The starting design is a 126-residue nanobody that sits against a Fis family transcriptional regulator, touching it with all three CDR loops and part of its framework.

Target sequence: MDVAILTAFLTPFLPFLTKLGEKAAESAAGKLGTDAWEKAKALWTKLHPKLEEKEAAKEAVDDVVKNPEDADLQTVLRMQLKKLLEKDENAALAKELAQIMNENAPDGTSGTQIIQTVLENSGVVAGQITGGTVIGSIQMKDKGSAS

Starting nanobody: QVQLVESGGGLVQAGDSLRLSCAASGRISEDYLFAWFRQAPGKEREFVAAISWSGDSTYYADSVRGRFTISKDNAKNTVNLRMNSLKSEDTAIYYCAAGNLLAGASGDPGSNSAYWGQGTQVTVSS

Predicted complex (target, then binder):
Amino acid sequence: MDVAILTAFLTPFLPFLTKLGEKAAESAAGKLGTDAWEKAKALWTKLHPKLEEKEAAKEAVDDVVKNPEDADLQTVLRMQLKKLLEKDENAALAKELAQIMNENAPDGTSGTQIIQTVLENSGVVAGQITGGTVIGSIQMKDKGSAS
Amino acid sequence: QVQLVESGGGLVQAGDSLRLSCAASGRISEDYLFAWFRQAPGKEREFVAAISWSGDSTYYADSVRGRFTISKDNAKNTVNLRMNSLKSEDTAIYYCAAGNLLAGASGDPGSNSAYWGQGTQVTVSS
């Protein structure tokens, strides 16, 4: 299970997933794509009950919802998810999440392509590694030689 | 510190195949994505392909999907790019990169570390 990918994929959906109502659903599907929204909901349905059992995980989710562009808060959330999913008691959950991540959409769209589109368009990591718009794909930090 | 060294570039004919390798050394965490980027003369550097630390997740630019394959050799700690059906448009310097999946979204230079290799030239003649 690539917990870092799971975290990066879910992050742009968290503001919508933590709200109830038809308008949150319409907004998420319209902005991020219907296939991506359905995958995010399936993941969240499995993950949310376990996150509610631990206060630190609940706080990590809330922090990212309030400050979605804060990379340190995203890292904290990833660490909480890693700790949760590495527990033996959650091995079945981790397997289910991996299956959902890889599952194709009913229209045949590849699960990997759905995830890639979100990573490219969300701004979480899109400009650094996965490629996106010209602006988003160029924001790379110079290594050590930036003098 | 992470060091990345590319190899395998060269001059080939259109339609040929070529395999690039990236040897990674130093401390790399599970949060890192390995990638190939390329830069043609007069153009901005563009994404080619990426692979997760585990090797389970792969990503491709639309221009190379179906022709290029990224893979990871866990025993050798190398990231490979097999390039089939090469076109003149694939002519570029190819760079190996390793970057943190979670830290680079803000674009803040102080919050993210990405490591780059020196590049290897691929030239495709028609």

Numbering runs sequentially along each chain, with no antibody scheme. In CDR1, E30 and D31 form salt bridges with the target's K82 and R78, respectively. In CDR2, S52 and S54 hydrogen-bond to target D2, while Y59 lies against target I5, I115, Q116 and L119. CDR3 rests L101 on target A4 and I5, and L102 on target R78. Framework residues F37 and F47 cover target I129.

Every structure and outcome here is computed, and none is measured in a lab. Each step mutates the template, meaning the best design so far.

Step 1 is G110L, at a CDR3 glycine with no lasting target contact. Does the variant bind more tightly than the template?

Prediction: No, less tightly. The model cannot place it reliably on the target, and G110 stays. Glycine allows backbone bends that leucine resists, which may matter in this loop.

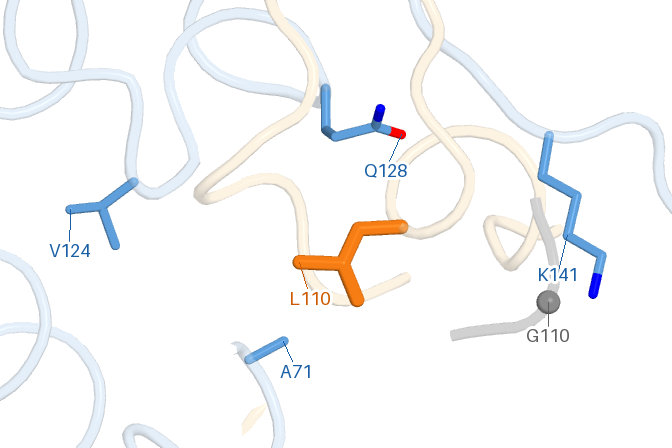
G110L overlaid on the template's pose, with the old residue gray, the new one orange and target A71, V124, Q128 and K141 blue. Each close-up shows one of several predicted models, with close polar atoms joined by dashes; the discussion ignores those that don't recur across predictions.

Step 2 combines L33S in CDR1 with G99P and G107N in CDR3. G107 grazes target Q139, and the others have no regular partner. Would the trio hurt how the binder sticks?

Prediction: Yes, it's expected to hurt. No dependable pose emerges, and the template is unchanged. Losing a hydrophobic side chain or restricting the backbone could reshape the loops, but the effects cannot be separated.

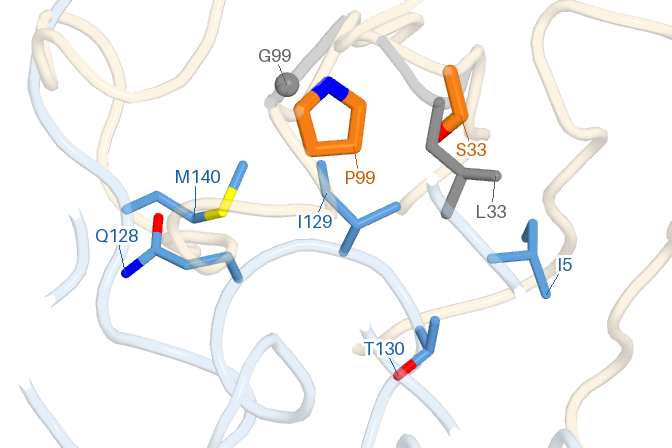
L33S and G99P overlaid on the template's pose, with target I5, Q128, I129, T130 and M140.

Step 3 is S111H, at a CDR3 serine that makes no consistent contact. How does it change binding?

Prediction: It boosts binding, and S111H joins the template. The histidine has no steady partner either, but the pose shifts: binder L33 meets target V125, while binder D31 stops packing against target R78. The benefit may be indirect, since these contacts don't clearly explain it.

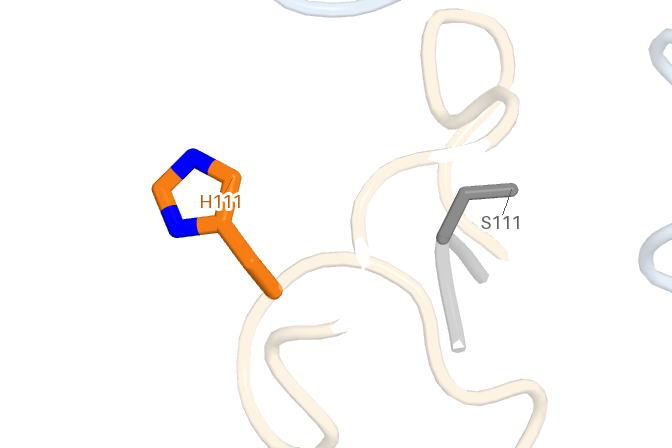
S111H, with the previous binder overlaid on the new pose and no target residue near enough to draw.

Step 4, P109L, replaces a CDR3 proline that has no stable hold on the target. Does it push affinity up or down?

Prediction: Down, by a lot. The binder's placement becomes uncertain, so P109 stays. Proline's ring restricts the backbone, and it may help shape CDR3 in this template.

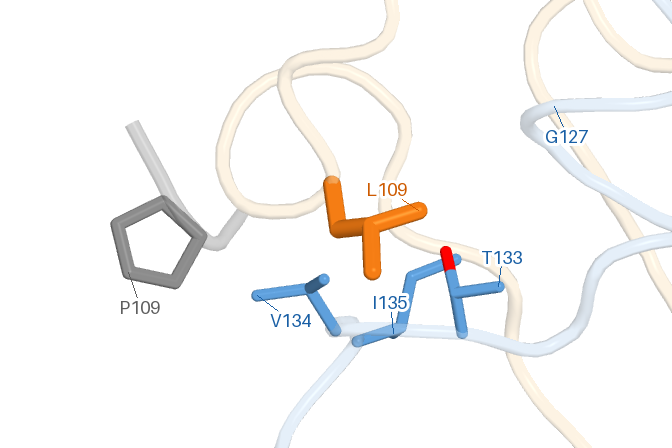
P109L overlaid on the template's pose, with target G127, T133, V134 and I135.

Step 5 is G104F, where CDR3 brushes target Q128. Does this variant bind more tightly?

Prediction: No, far less tightly. It finds no convincing pose and is dropped. The loop, as it stands, may struggle to accommodate a large ring where it had no side chain.

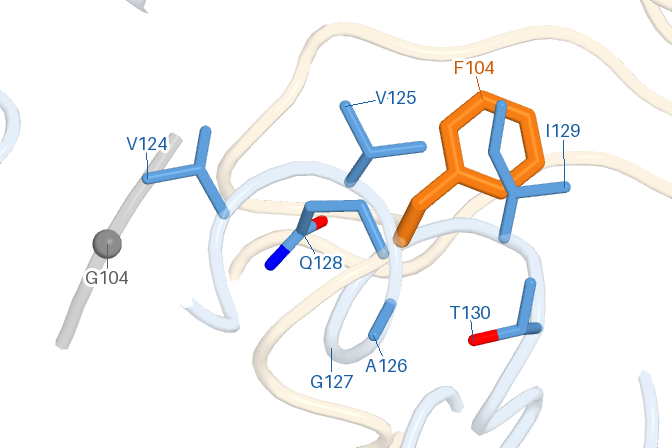
G104F overlaid on the template's pose, beside target V124 through T130.

Step 6, D108Q, removes a negative charge from a CDR3 position without a regular target partner. Would that hurt binding?

Prediction: Yes, it should hurt badly. The model settles on no clear pose, and D108 stays. Aspartate often stabilizes turns by hydrogen-bonding to nearby backbone, a possible role here.

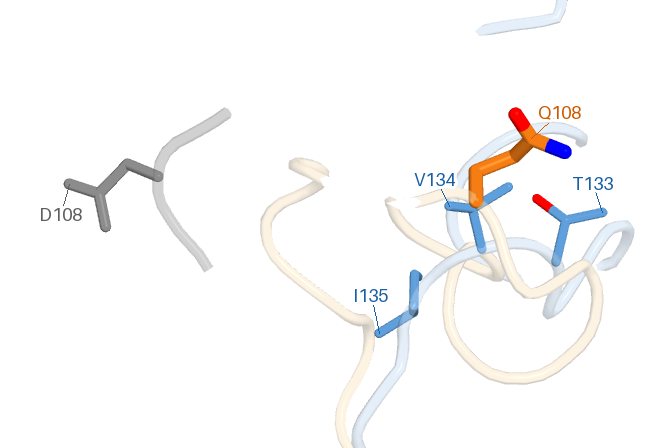
D108Q overlaid on the template's pose, with target T133, V134 and I135.

Step 7 is L102F. In the current pose, this CDR3 leucine lies against target T7, A8, Q74 and R78. What does the swap do to binding?

Prediction: It boosts binding greatly, and L102F is carried forward. Phenylalanine keeps those partners and also reaches target A71 and T75. As the pose adjusts, binder D31 hydrogen-bonds to target T75, binder S52 packs against target I5, and a like-charge encounter between binder D56 and target D2 disappears. The broad ring probably fills the space between these helices better than leucine does.

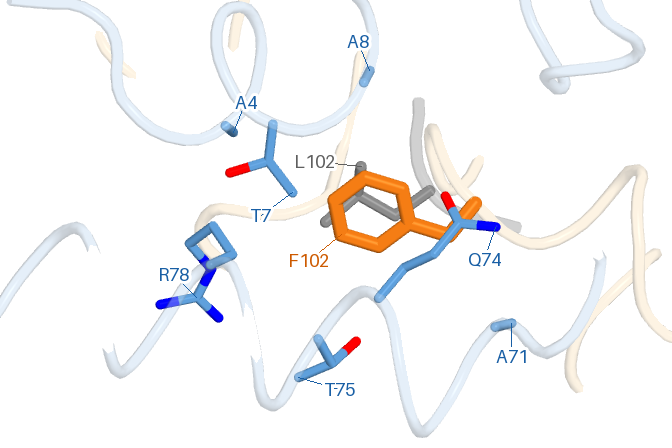
L102F among target A4, T7, A8, A71, Q74, T75 and R78.

Step 8 combines G99I, G104F and P109L in CDR3. G104 skims target G123, Q128 and M140, while the others make no lasting contact. Does affinity go up or down?

Prediction: Neither direction, it seems, so the template stays. In a shifted pose, F104 presses on target G123, V124 and I129, I99 grazes target V124, and L109 grazes target S137 and I138. Binder Y59 loses target I5, and binder D56 again approaches the like-charged target D2. Two mutations that were damaging alone are tolerated in this combination, perhaps because the loop rearranges.

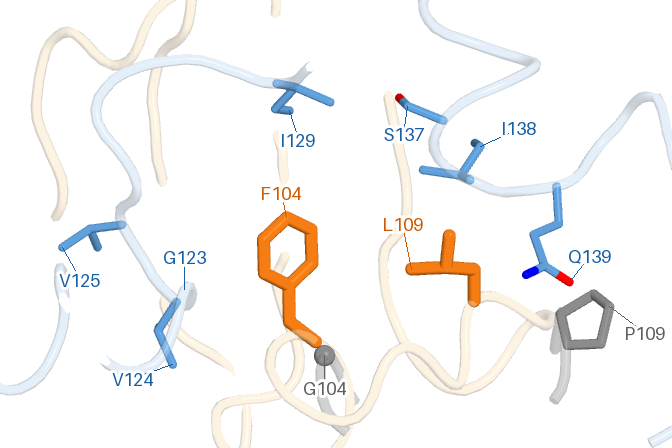
G104F and P109L with target G123, V124, I129, S137 and I138.

Step 9 joins G104F with A105Q and D108Q. G104 lightly touches target G123, Q128 and M140, A105 brushes G123, and D108 has no steady partner. Does this variant bind more tightly than the template?

Prediction: No, much less tightly. It cannot be placed with confidence and is discarded. G104F and D108Q each did harm alone, so this says little about A105Q.

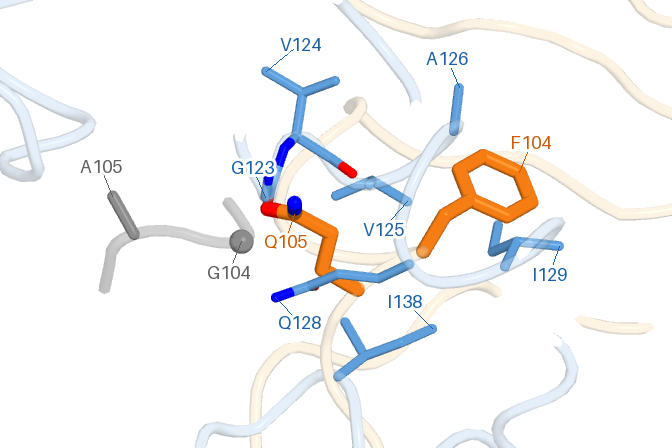
A105Q and G104F overlaid on the template's pose, with target G123 through A126, Q128, I129 and I138.

Step 10 is E30D. This CDR1 glutamate forms salt bridges with target R78 and K82 and also packs against K82. Would the change weaken the binder's grip?

Prediction: Yes, it's likely to, and E30 stays. Aspartate keeps only the salt bridge to K82, and the shifted pose loses the hydrogen bond from binder S54 to target D2. The charge is the same but the side chain is a carbon shorter, so reach appears to matter.

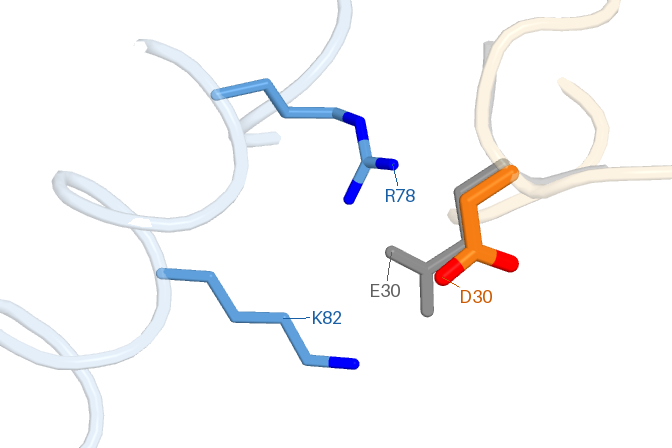
E30D beside target R78 and K82.

Step 11 tries G104F alone on the template carrying F102, where the glycine skims target G123, Q128 and M140. How does binding change?

Prediction: It erodes sharply. No reliable pose appears, and the glycine stays. Whatever accommodated the ring in step 8 seems to depend on the accompanying mutations.

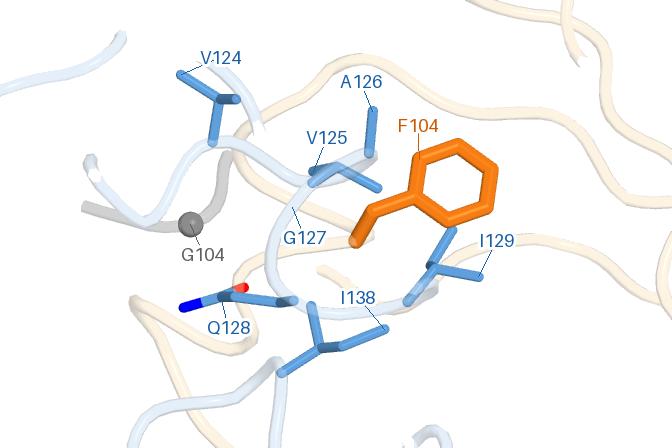
G104F overlaid on the template's pose, with target V124 through I129 and I138.

Step 12 applies D108Q alone to the same template, where D108 still lacks a consistent target contact. Is affinity pushed up or down?

Prediction: Steeply down. The pose is again unresolved, and the mutation is dropped. Target contacts don't explain this, though it fits a role for aspartate within the loop.

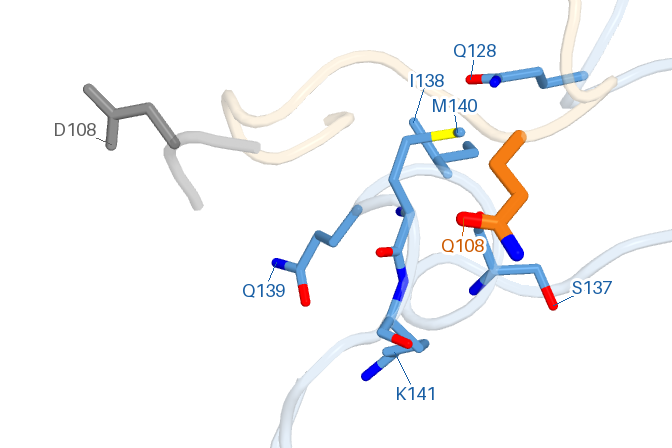
D108Q overlaid on the template's pose, with target Q128 and S137 through K141.

Step 13 revisits P109L by itself, with the proline still making no lasting contact. Does the variant hold the target more tightly?

Prediction: No, far less tightly. The model finds no trustworthy placement, and P109 stays. As in step 4, the loop may rely on proline's rigidity unless other changes compensate.

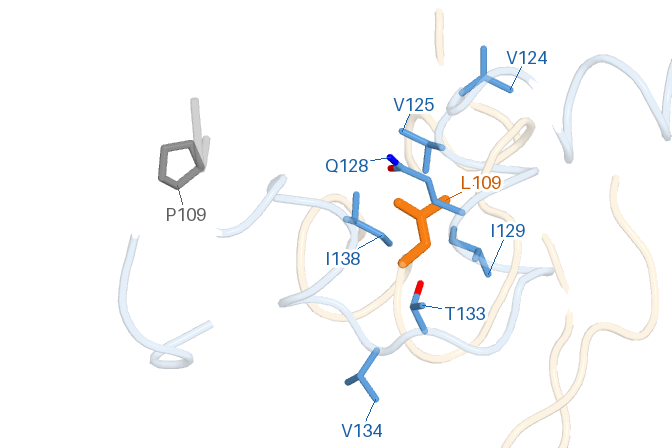
P109L overlaid on the template's pose, with target V124, V125, Q128, I129, T133, V134 and I138.

Step 14 is D56S, at a CDR2 aspartate that just reaches target D2. Would it hurt how the binder sticks?

Prediction: Yes, severely, so D56 stays. Serine makes no steady contact, the pose moves, and binder Y59 loses target L119. Removing an acid near another acid might sound helpful, and the contacts don't account for so large a loss. D56 may help position CDR2.

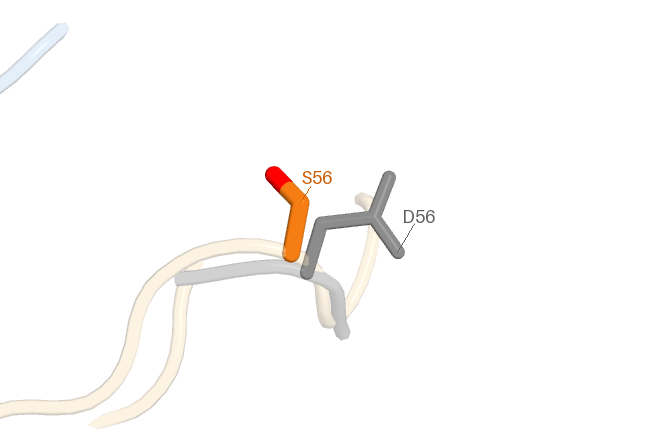
D56S, with the previous binder overlaid on the new pose and no target residue near enough to draw.

Step 15 combines Y59F, F102Y and A105F. Y59 rests on target I5, T112, I115, Q116 and L119. F102 lies against target T7, A8, A71, Q74, T75 and R78, and A105 brushes target G123. What happens to binding?

Prediction: It gets a boost, and all three enter the template. F59 keeps its site apart from T112, Y102 keeps its site apart from R78, and F105 only grazes target V124. In the shifted pose, binder E44 packs against target T130, and the backbones of binder R45 and F47 hydrogen-bond to those of target I129 and G127, respectively. This strand-like pairing with the framework may explain the gain, but no single mutation can take the credit.

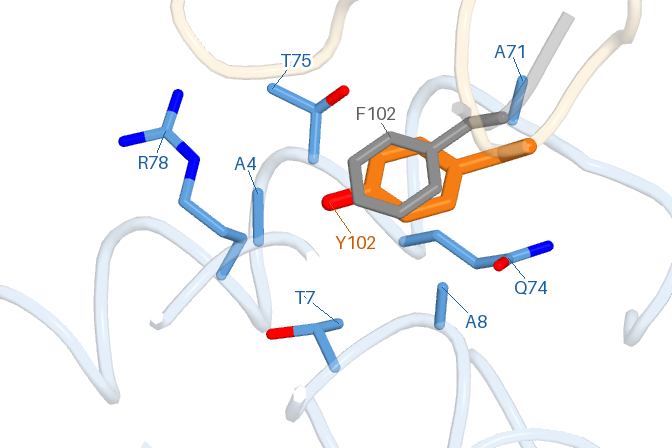
F102Y among target A4, T7, A8, A71, Q74, T75 and R78.

Step 16 puts G104F into this new template, where G104 has no regular target contact. Does affinity move up or down?

Prediction: Far down, and G104 stays. The ring finds no steady partner. The pose shifts so that binder F105 meets target L119 and E120, but binder R45 loses its backbone bond to target I129. Binder E44 and E30 also stop packing against target T130 and R78, respectively. The added bulk probably reshapes CDR3 at the expense of contacts elsewhere.

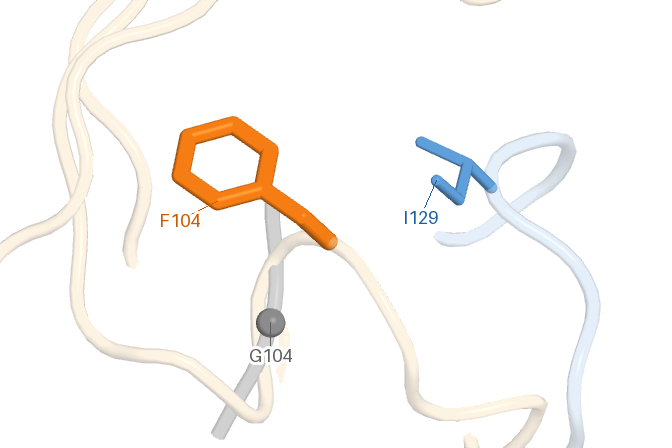
G104F near target I129, with the previous binder overlaid on the new pose.

Step 17 combines F59Y, F105Q and P109L. F59 sits on target I5, I115, Q116 and L119, F105 skims target V124, and P109 has no lasting partner. Does this variant bind more tightly than the template?

Prediction: No, much less tightly. It yields no credible pose and is set aside. P109L is a natural suspect given its history, though the other mutations may contribute.

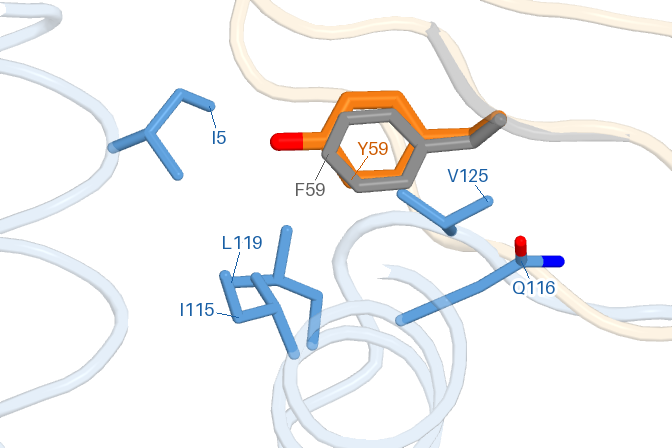
F59Y overlaid on the template's pose, with target I5, I115, Q116, L119 and V125.

The best design overall comes from step 15 and carries Y59F, L102Y, A105F and S111H relative to the start. It is predicted to bind far better than the starting nanobody, and its interface is modelled with confidence.

Final sequence: QVQLVESGGGLVQAGDSLRLSCAASGRISEDYLFAWFRQAPGKEREFVAAISWSGDSTFYADSVRGRFTISKDNAKNTVNLRMNSLKSEDTAIYYCAAGNLYAGFSGDPGHNSAYWGQGTQVTVSS

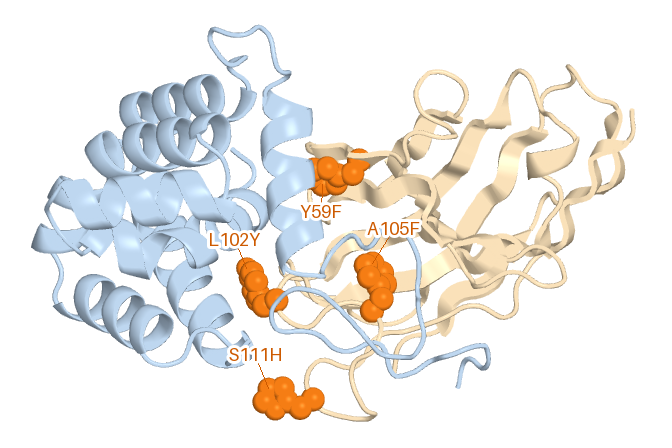
The final complex, with the target pale blue, the binder pale orange and side chains that differ from the start as orange spheres.

So what does this target want? The predictions favor an aromatic ring at binder position 102, against target T7, A8, A71, Q74 and T75. Phenylalanine there gives the clearest single gain, and tyrosine works in combination. Alongside it, the modelled interface uses hydrophobic L101 on target A4, I5 and A8, and a ring at binder position 59 on target I5, I115, Q116 and L119.

Among polar contacts, they favor acidic E30 and D31 facing the target's R78 and K82 patch, with glutamate's longer reach at 30. Binder serines 52, 54 and 57 hydrogen-bond to target D2. Histidine is preferred to serine at 111, and in the final model both it and binder N112 hydrogen-bond to target D72. The framework takes part too: F37 and W116 cover target I129, while the R45 and F47 backbones pair with that target loop.

The predictions argue against shortening binder E30, replacing D56 with serine, or making G104F, D108Q, P109L or G110L alone. Those CDR3 positions have little target contact when tested, although D108 forms a salt bridge with target K141 in the final model. The favored binder keeps these glycines, the proline and the aspartate, probably because they shape the loop that presents its contact residues.